Substitutions in a nanobody modelled against a bacterial DUF6891 domain-containing protein

The starting design is a nanobody (VHH) that the model cannot place with confidence on its target, a bacterial DUF6891 domain-containing protein. All structures and outcomes described here are predictions, with no experimental measurements behind them.

Target sequence, possibly one domain of the protein: MSLSVDTLGEIRALVRGGFDERDDIIEILCEEMYEPGELDEQAVEQAVDAAFSELEREKRQWPAVTDCDRLEQAFLALNKRGVIALHNAGYTQDDGYADVQEVFSEHPEQDSVSGYCFYHGQDLECVVSGGGLYLAFGPMDPVHEETEGPVVGTLIVEELTKAGLDVQWDGTFAHRIFIPDMDWQRR

Starting nanobody: AVQLQASGGGFVQPGGSLRLSCAASGFTDIPYRIGWFRQAPGKEREFVSAIEWVGGYTYYADSVKGRFTISRDNSKNTVYLQMNSLRAEDTATYYCARADLSANRLSGSEDSYDVWGQGTQVTVSS

In silico complex, binder last:
Amino acid sequence: MSLSVDTLGEIRALVRGGFDERDDIIEILCEEMYEPGELDEQAVEQAVDAAFSELEREKRQWPAVTDCDRLEQAFLALNKRGVIALHNAGYTQDDGYADVQEVFSEHPEQDSVSGYCFYHGQDLECVVSGGGLYLAFGPMDPVHEETEGPVVGTLIVEELTKAGLDVQWDGTFAHRIFIPDMDWQRR
Amino acid sequence: AVQLQASGGGFVQPGGSLRLSCAASGFTDIPYRIGWFRQAPGKEREFVSAIEWVGGYTYYADSVKGRFTISRDNSKNTVYLQMNSLRAEDTATYYCARADLSANRLSGSEDSYDVWGQGTQVTVSS
Repeated sequence: MSLSVDTLGEIRALVRGGFDERDDIIEILCEEMYEPGELDEQAVEQAVDAAFSELEREKRQWPAVTDCDRLEQAFLALNKRGVIALHNAGYTQDDGYADVQEVFSEHPEQDSVSGYCFYHGQDLECVVSGGGLYLAFGPMDPVHEETEGPVVGTLIVEELTKAGLDVQWDGTFAHRIFIPDMDWQRR
Repeated sequence: AVQLQASGGGFVQPGGSLRLSCAASGFTDIPYRIGWFRQAPGKEREFVSAIEWVGGYTYYADSVKGRFTISRDNSKNTVYLQMNSLRAEDTATYYCARADLSANRLSGSEDSYDVWGQGTQVTVSS
């Protein structure tokens, strides 16, 4: 049985996202995103393998330093500056907030953490499809979002810009930070 | 300005089908999600279905899974809700709405939707 266009798109996004291994992607599709037995597992395996083969061919043309490398550099710098910066945090934005709270609860120096930022799985699907990358952000205390949010956002924009990413943000907590022309090339 | 126009409502017998359309105009290139909600007289507005513009990921309320299908046609800037196997309890005013992915604190409810179309009436009765 052939896979739908939508399912093939989901496979492509998971493979190109760069966060999941072959067997994990097959399990996500066949047991989590769809009901067990709903998809033809052999067809999924073949499509996943084909997508990885295509990606490996494309990797030979990638630049030595990618936008994903620049994002990693920025996130490492943010974490050193007391901003919890999480890659691919959950699937929805609500999941991302929960992941931040979990990391904060286990953080060895909670008093040093001033804020957070993340993108989640839906954001990843968007950037893989060429739509740019949105980052959610804020202070750790939600009571202070309107006053402290812009301070945290400014730190995030500073580090993204220093890493060489082109960033759009209106300076307010109301809107996420956006990287419009990001090539998603994650090794 | 972003504008949404829902259409395609009408009268249908139980077991029948209707196709709703949500035509969008004035959109920028900002990623967004189009959702369908419905409200029966005397009830709270409830989520029905949504589709993300980029990636095409779809969502369905449990009450409509397997009966309704959401889709889009990029050439017409239009989202469709195909409603099959309609039941009397599907009778409601149906609204389409947009959630802008640029919002920094999204909720999982209708509060995340910032642009709403006018409703279209669906009546399922013998």

Residues are numbered sequentially along each chain, not by an antibody scheme. Each step is made on, and compared with, the current lead, meaning the best design so far.

Step 1 changes N to A at position 104 and R to T at position 105, both in the binder's CDR3. The pair is computed to be unfavorable. An amide and a long, positively charged side chain give way to small neutral groups, but neither design is reliably placed, so no contact accounts for the result.

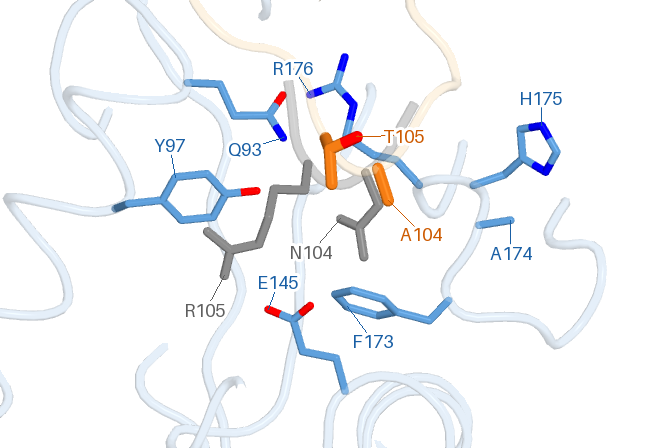
Binder mutations N to A at position 104 and R to T at position 105, with old side chains in gray, new ones in orange, and target residues, including Q93, F173 and R176, in blue. Each close-up shows one of several predicted models, with close polar atoms joined by dashes; only those that persist from model to model count as bonds in the text.

Step 2, V to W at position 54 in CDR2, is predicted to be neutral. The variant can be placed on the target, but its large indole ring only grazes target Q122, which may be why it adds little. The starting design remains the current lead.

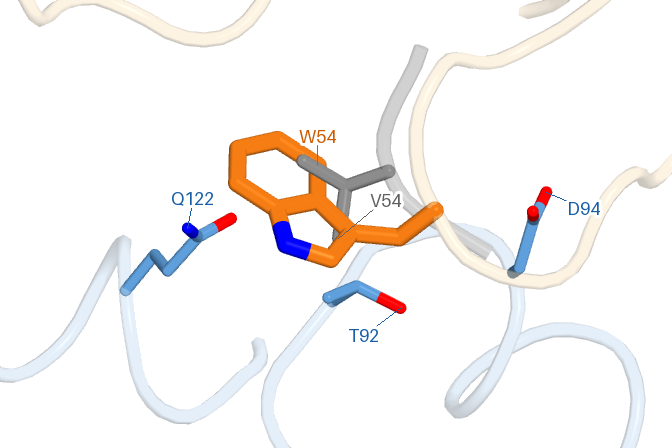
V to W at position 54 with target T92, D94 and Q122, the old binder superimposed on the new pose.

Step 3 combines N to Y at position 104 with R to L at position 105. By the model, this variant is less likely to bind. The mutations make CDR3 more hydrophobic, yet the binder still has no dependable orientation from which to read a cause.

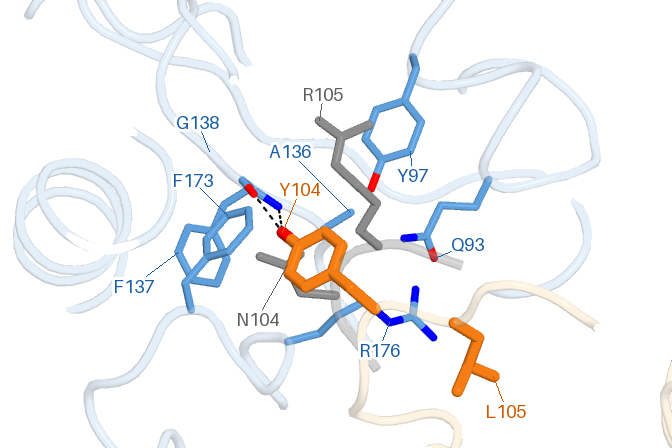
N to Y at position 104 and R to L at position 105, with target residues including Y97, F137 and F173.

In step 4, E to D at position 52 in CDR2 is computed to be favorable, and the variant becomes the current lead. Aspartate keeps the negative charge on a side chain shorter by one methylene group, and the binder now adopts a defined pose. The shorter acid may be easier to accommodate, although D52 makes only marginal contact with target C126, too little to explain the gain.

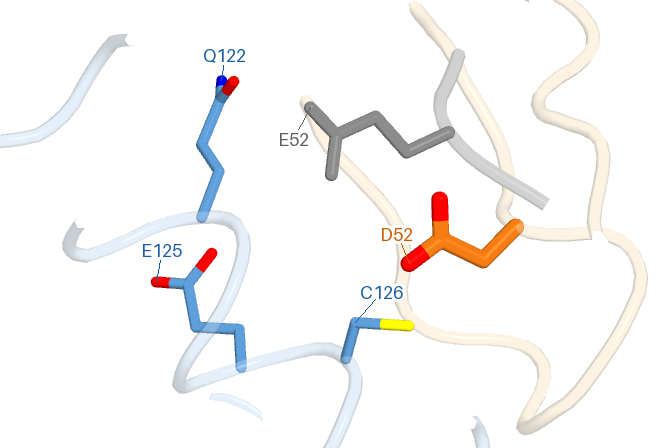
E to D at position 52, with target Q122, E125 and C126.

Step 5 introduces S to D at position 102 and N to D at position 104, and is predicted to be strongly deleterious. In the current lead, binder S102 rests against target Y134 and forms a main-chain hydrogen bond with target R176. Binder N104 lies against target F137, F173, H175 and R176, hydrogen-bonds to the backbone of F137 and F173, and pairs its own backbone with that of A174. The variant loses its defined pose. Burying carboxylates here is probably costly, and aspartate lacks the hydrogen-bond donor of asparagine, but the two effects cannot be separated.

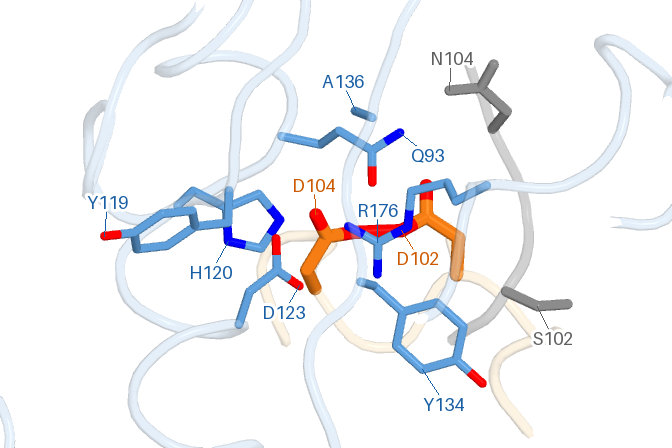
S to D at position 102 and N to D at position 104, overlaid on the earlier pose, with target residues including D123, Y134 and R176.

With step 6, Y to L at position 59 in CDR2, the modelled interface deteriorates. The tyrosine only brushes target Y91, Q122 and E125, yet with leucine the placement of the binder becomes uncertain. Such light contacts offer no clear explanation.

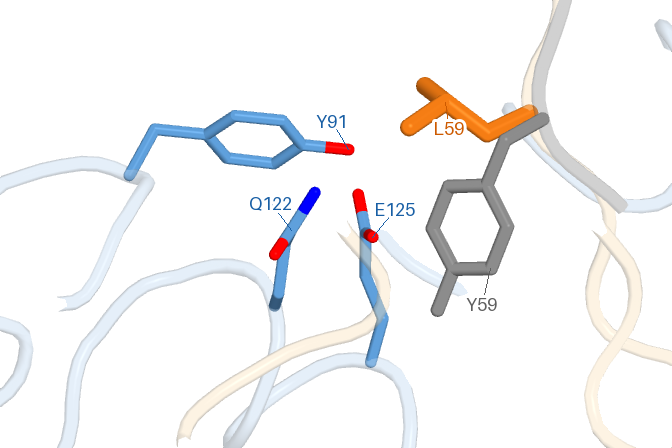
Y to L at position 59, overlaid on the earlier pose, with target Y91, Q122 and E125.

Step 7 changes R to D at position 33 in CDR1 and is predicted to be harmful. Binder R33 hydrogen-bonds to target Q122, whereas the variant has no reliable pose. A short side chain of opposite charge presumably cannot reproduce the reach and hydrogen-bond donation of arginine.

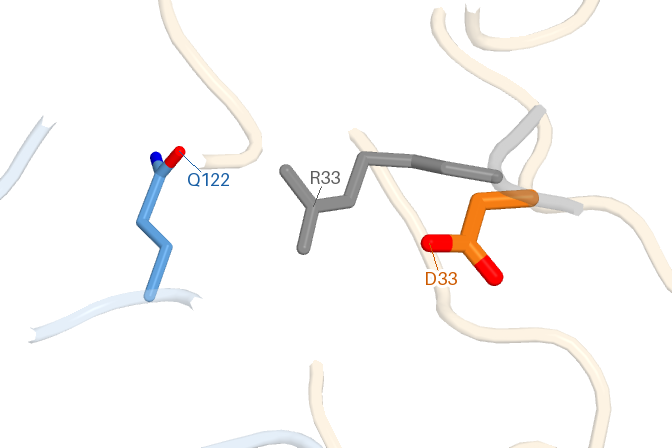
R to D at position 33, overlaid on the earlier pose, with target Q122.

Step 8, L to I at position 101 in CDR3, is predicted to be harmless but of no clear benefit. Both residues hydrogen-bond through their backbone to target R176. Isoleucine adds packing against target Y134, and the backbone of binder A103 gains a hydrogen bond to target Q93, but these additions do not translate into a better design. The current lead still carries only the mutation at position 52.

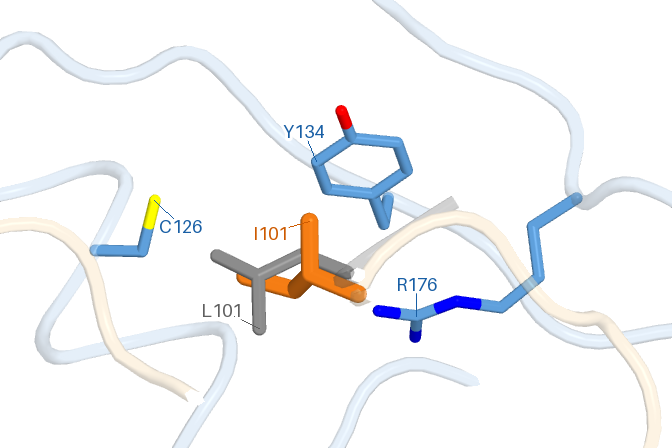
L to I at position 101, with target C126, Y134 and R176.

Step 9 pairs S to V at position 107 with S to A at position 112, both in CDR3. The modelled interface improves greatly, and both mutations are carried forward. Where S107 only skims target D94, V107 packs against it and hydrogen-bonds to it through the binder backbone. Position 112 has no persistent target contact before or after. The pose also shifts: binder Y57 and Y59 settle against target Y91 and T92, respectively, and binder R105 gains a backbone hydrogen bond to target Q93 while losing a salt bridge to target E145. The branched valine may help seat the loop, but an indirect contribution from alanine cannot be excluded.

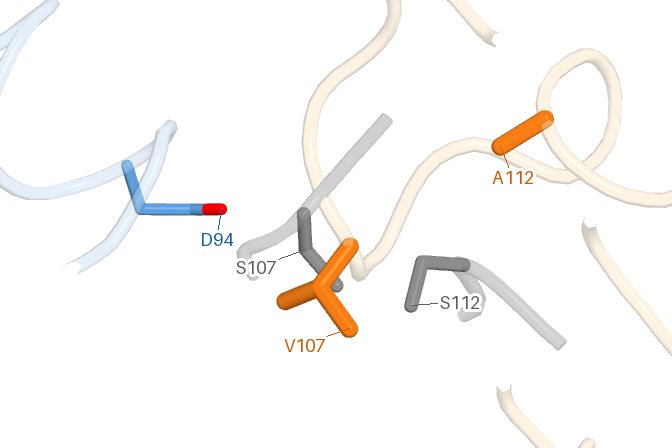
S to V at position 107 and S to A at position 112, with target D94.

In step 10, R to G at position 105 is computed to be unfavorable. The arginine forms a salt bridge with target E146, lies against target F173 and hydrogen-bonds to its backbone. Glycine gives up these interactions, keeping the backbone hydrogen bond to target Q93 and adding one to target Y97. Elsewhere, binder A103 and N104 gain hydrogen bonds to target Q93 and Y97, respectively, and binder Y59 loses its packing on target T92. The new bonds apparently do not make up for the charge pairing and packing lost.

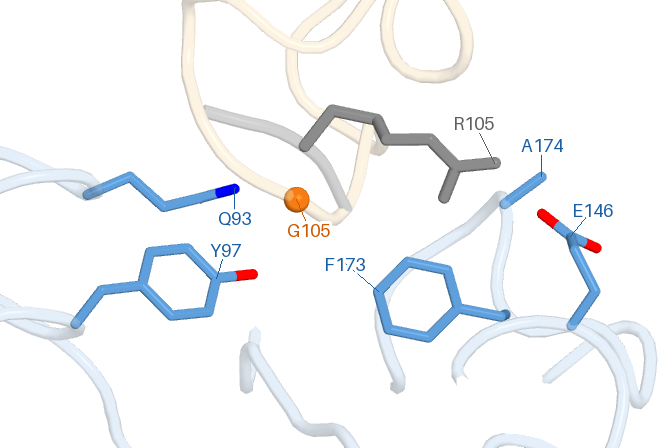
R to G at position 105, with target residues including Q93, Y97, E146 and F173.

Step 11, N to G at position 104, leaves the nanobody far less likely to bind, by the model. Only the main-chain bond to target A174 survives at this position, while the side-chain hydrogen bonds and packing disappear. The binder moves, so that Y57 leaves target Y91 and T92, and D52 loses its hydrogen bond to target Q122 and approaches the like charge of target D94. New contacts, binder L101 with target C126 and binder R105 with target E145, do not compensate. This suggests that the asparagine side chain anchors the whole pose.

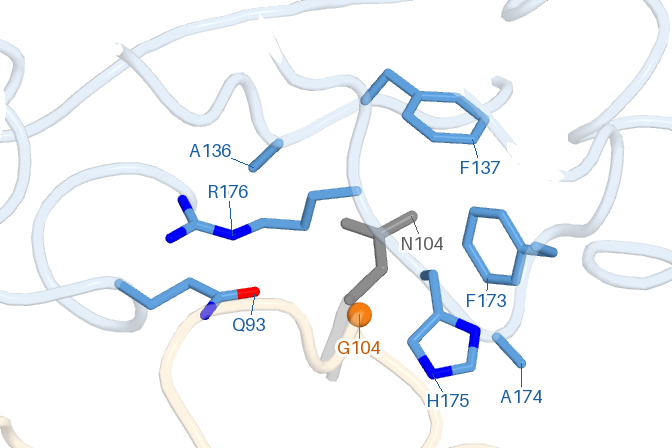
N to G at position 104, with target residues including F137, F173, A174, H175 and R176.

Step 12 changes D to S at position 52 and is predicted to be deleterious. Aspartate hydrogen-bonds to target Q122 in the current lead, whereas serine scarcely reaches Q122 or target Y91. In the altered pose, binder V54 meets target E10, and binder N104 and L106 engage target Q93. However, binder Y57 loses its packing against target T92, and binder R105 its backbone bond to Q93. Since aspartate also outperforms glutamate, both length and polar chemistry seem to matter here.

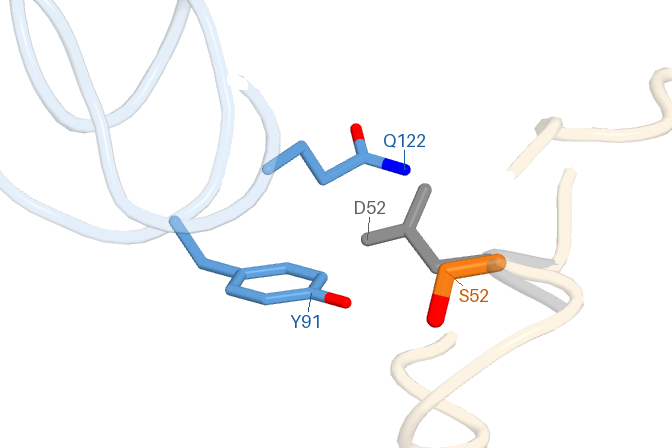
D to S at position 52 with target Y91 and Q122, the old binder superimposed on the new pose.

Step 13 combines Y to F at position 57 in CDR2 with S to I at position 102 in CDR3. The combination is computed to be highly unfavorable. Beforehand, binder Y57 lies against target Y91 and T92, and binder S102 adjoins target Y134 and R176. Afterwards, the model cannot settle on a pose. The missing tyrosine hydroxyl, the bulkier residue at 102, or both could be responsible.

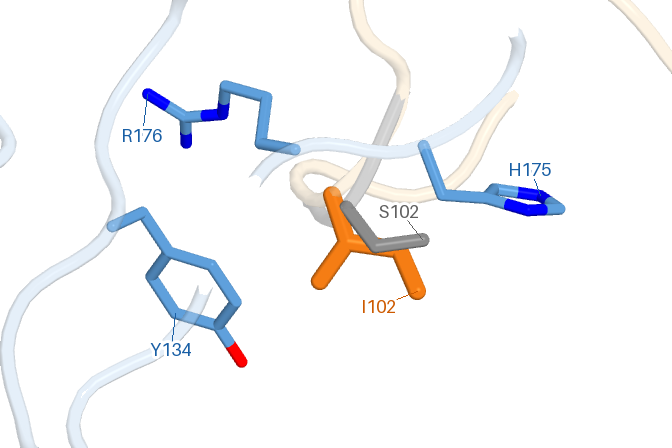
S to I at position 102, with target Y134, H175 and R176.

In step 14, S to F at position 102 is made alone, and the modelled interface deteriorates sharply. Phenylalanine keeps the packing on target Y134 and the main-chain bond to target R176, and also reaches target H175 and F178, so the contacts alone do not explain the loss. One possibility, consistent with the aspartate and isoleucine variants, is that this close approach of two backbones comfortably admits only a small side chain.

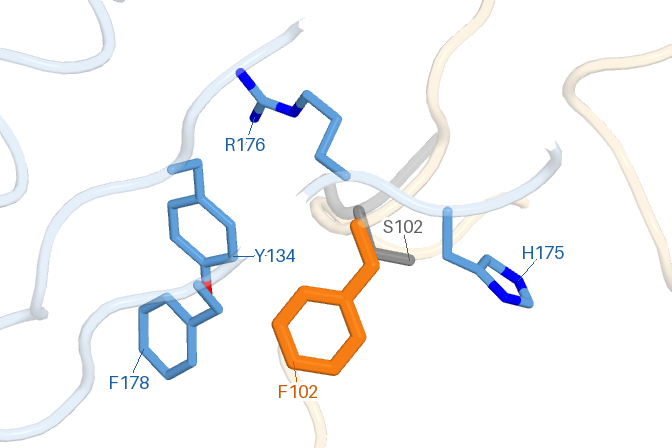
S to F at position 102, with target Y134, H175, R176 and F178.

Step 15, N to Y at position 104, is predicted to be very harmful. The amide that bonds to the backbone of target F137 and F173 is replaced by a large ring, and the binder is no longer confidently placed. Together with the glycine result, this points to a site that needs both the size and the hydrogen-bonding pattern of asparagine.

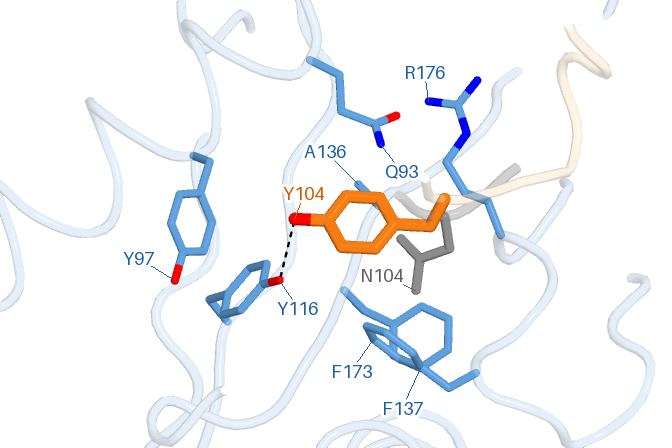
N to Y at position 104, with target residues including Y97, Y116, F137 and F173.

Step 16 changes L to P at position 101. This mutation is predicted to be beneficial and is retained. Leucine by now packs against target Y134; proline gives up that contact but keeps the backbone hydrogen bond to target R176, and binder L106 gains packing against target Q93. Proline restricts backbone rotation and may hold CDR3 in a suitable shape. The neutral result with isoleucine likewise suggests that loop conformation matters more here than side-chain packing.

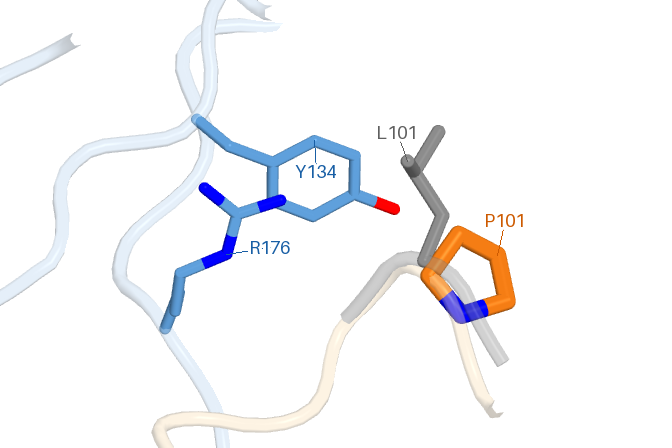
L to P at position 101, with target Y134 and R176.

The step 16 variant is the best of the series and, by the model, far more likely to bind than the starting design, with a confidently predicted interface. It carries E to D at position 52, L to P at position 101, S to V at position 107 and S to A at position 112.

Final nanobody: AVQLQASGGGFVQPGGSLRLSCAASGFTDIPYRIGWFRQAPGKEREFVSAIDWVGGYTYYADSVKGRFTISRDNSKNTVYLQMNSLRAEDTATYYCARADPSANRLVGSEDAYDVWGQGTQVTVSS

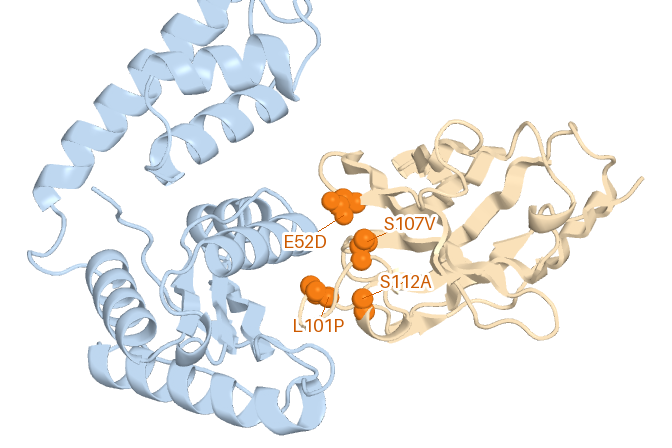
The whole final complex, with the target in pale blue, the binder in pale orange, and side chains that differ from the start as orange spheres.

For this target, the predictions favor an interface carried by binder residues 101 to 107 of CDR3, much of it through backbone hydrogen bonds. They favor proline at 101, a small serine at 102 beside target Y134, and the backbone of 101 to 103 bonded to target R176. Asparagine at 104 appears central, bonding to the backbone of target F137 and F173, while arginine at 105 pairs with target E146. Leucine at 106 covers target Q93, D94 and Y97, and valine at 107, tested only together with alanine at 112, rests on D94. Outside CDR3, the preferred residues are aspartate at 52 facing target Q122, tyrosines at 57 and 59 on the target loop containing Y91 and T92, and arginine at 33. The predictions disfavor bulk at 102, any tested replacement at 104, acids at 102 and 104 together, removal of the side chain at 105, glutamate or serine at 52, leucine at 59 and charge reversal at 33.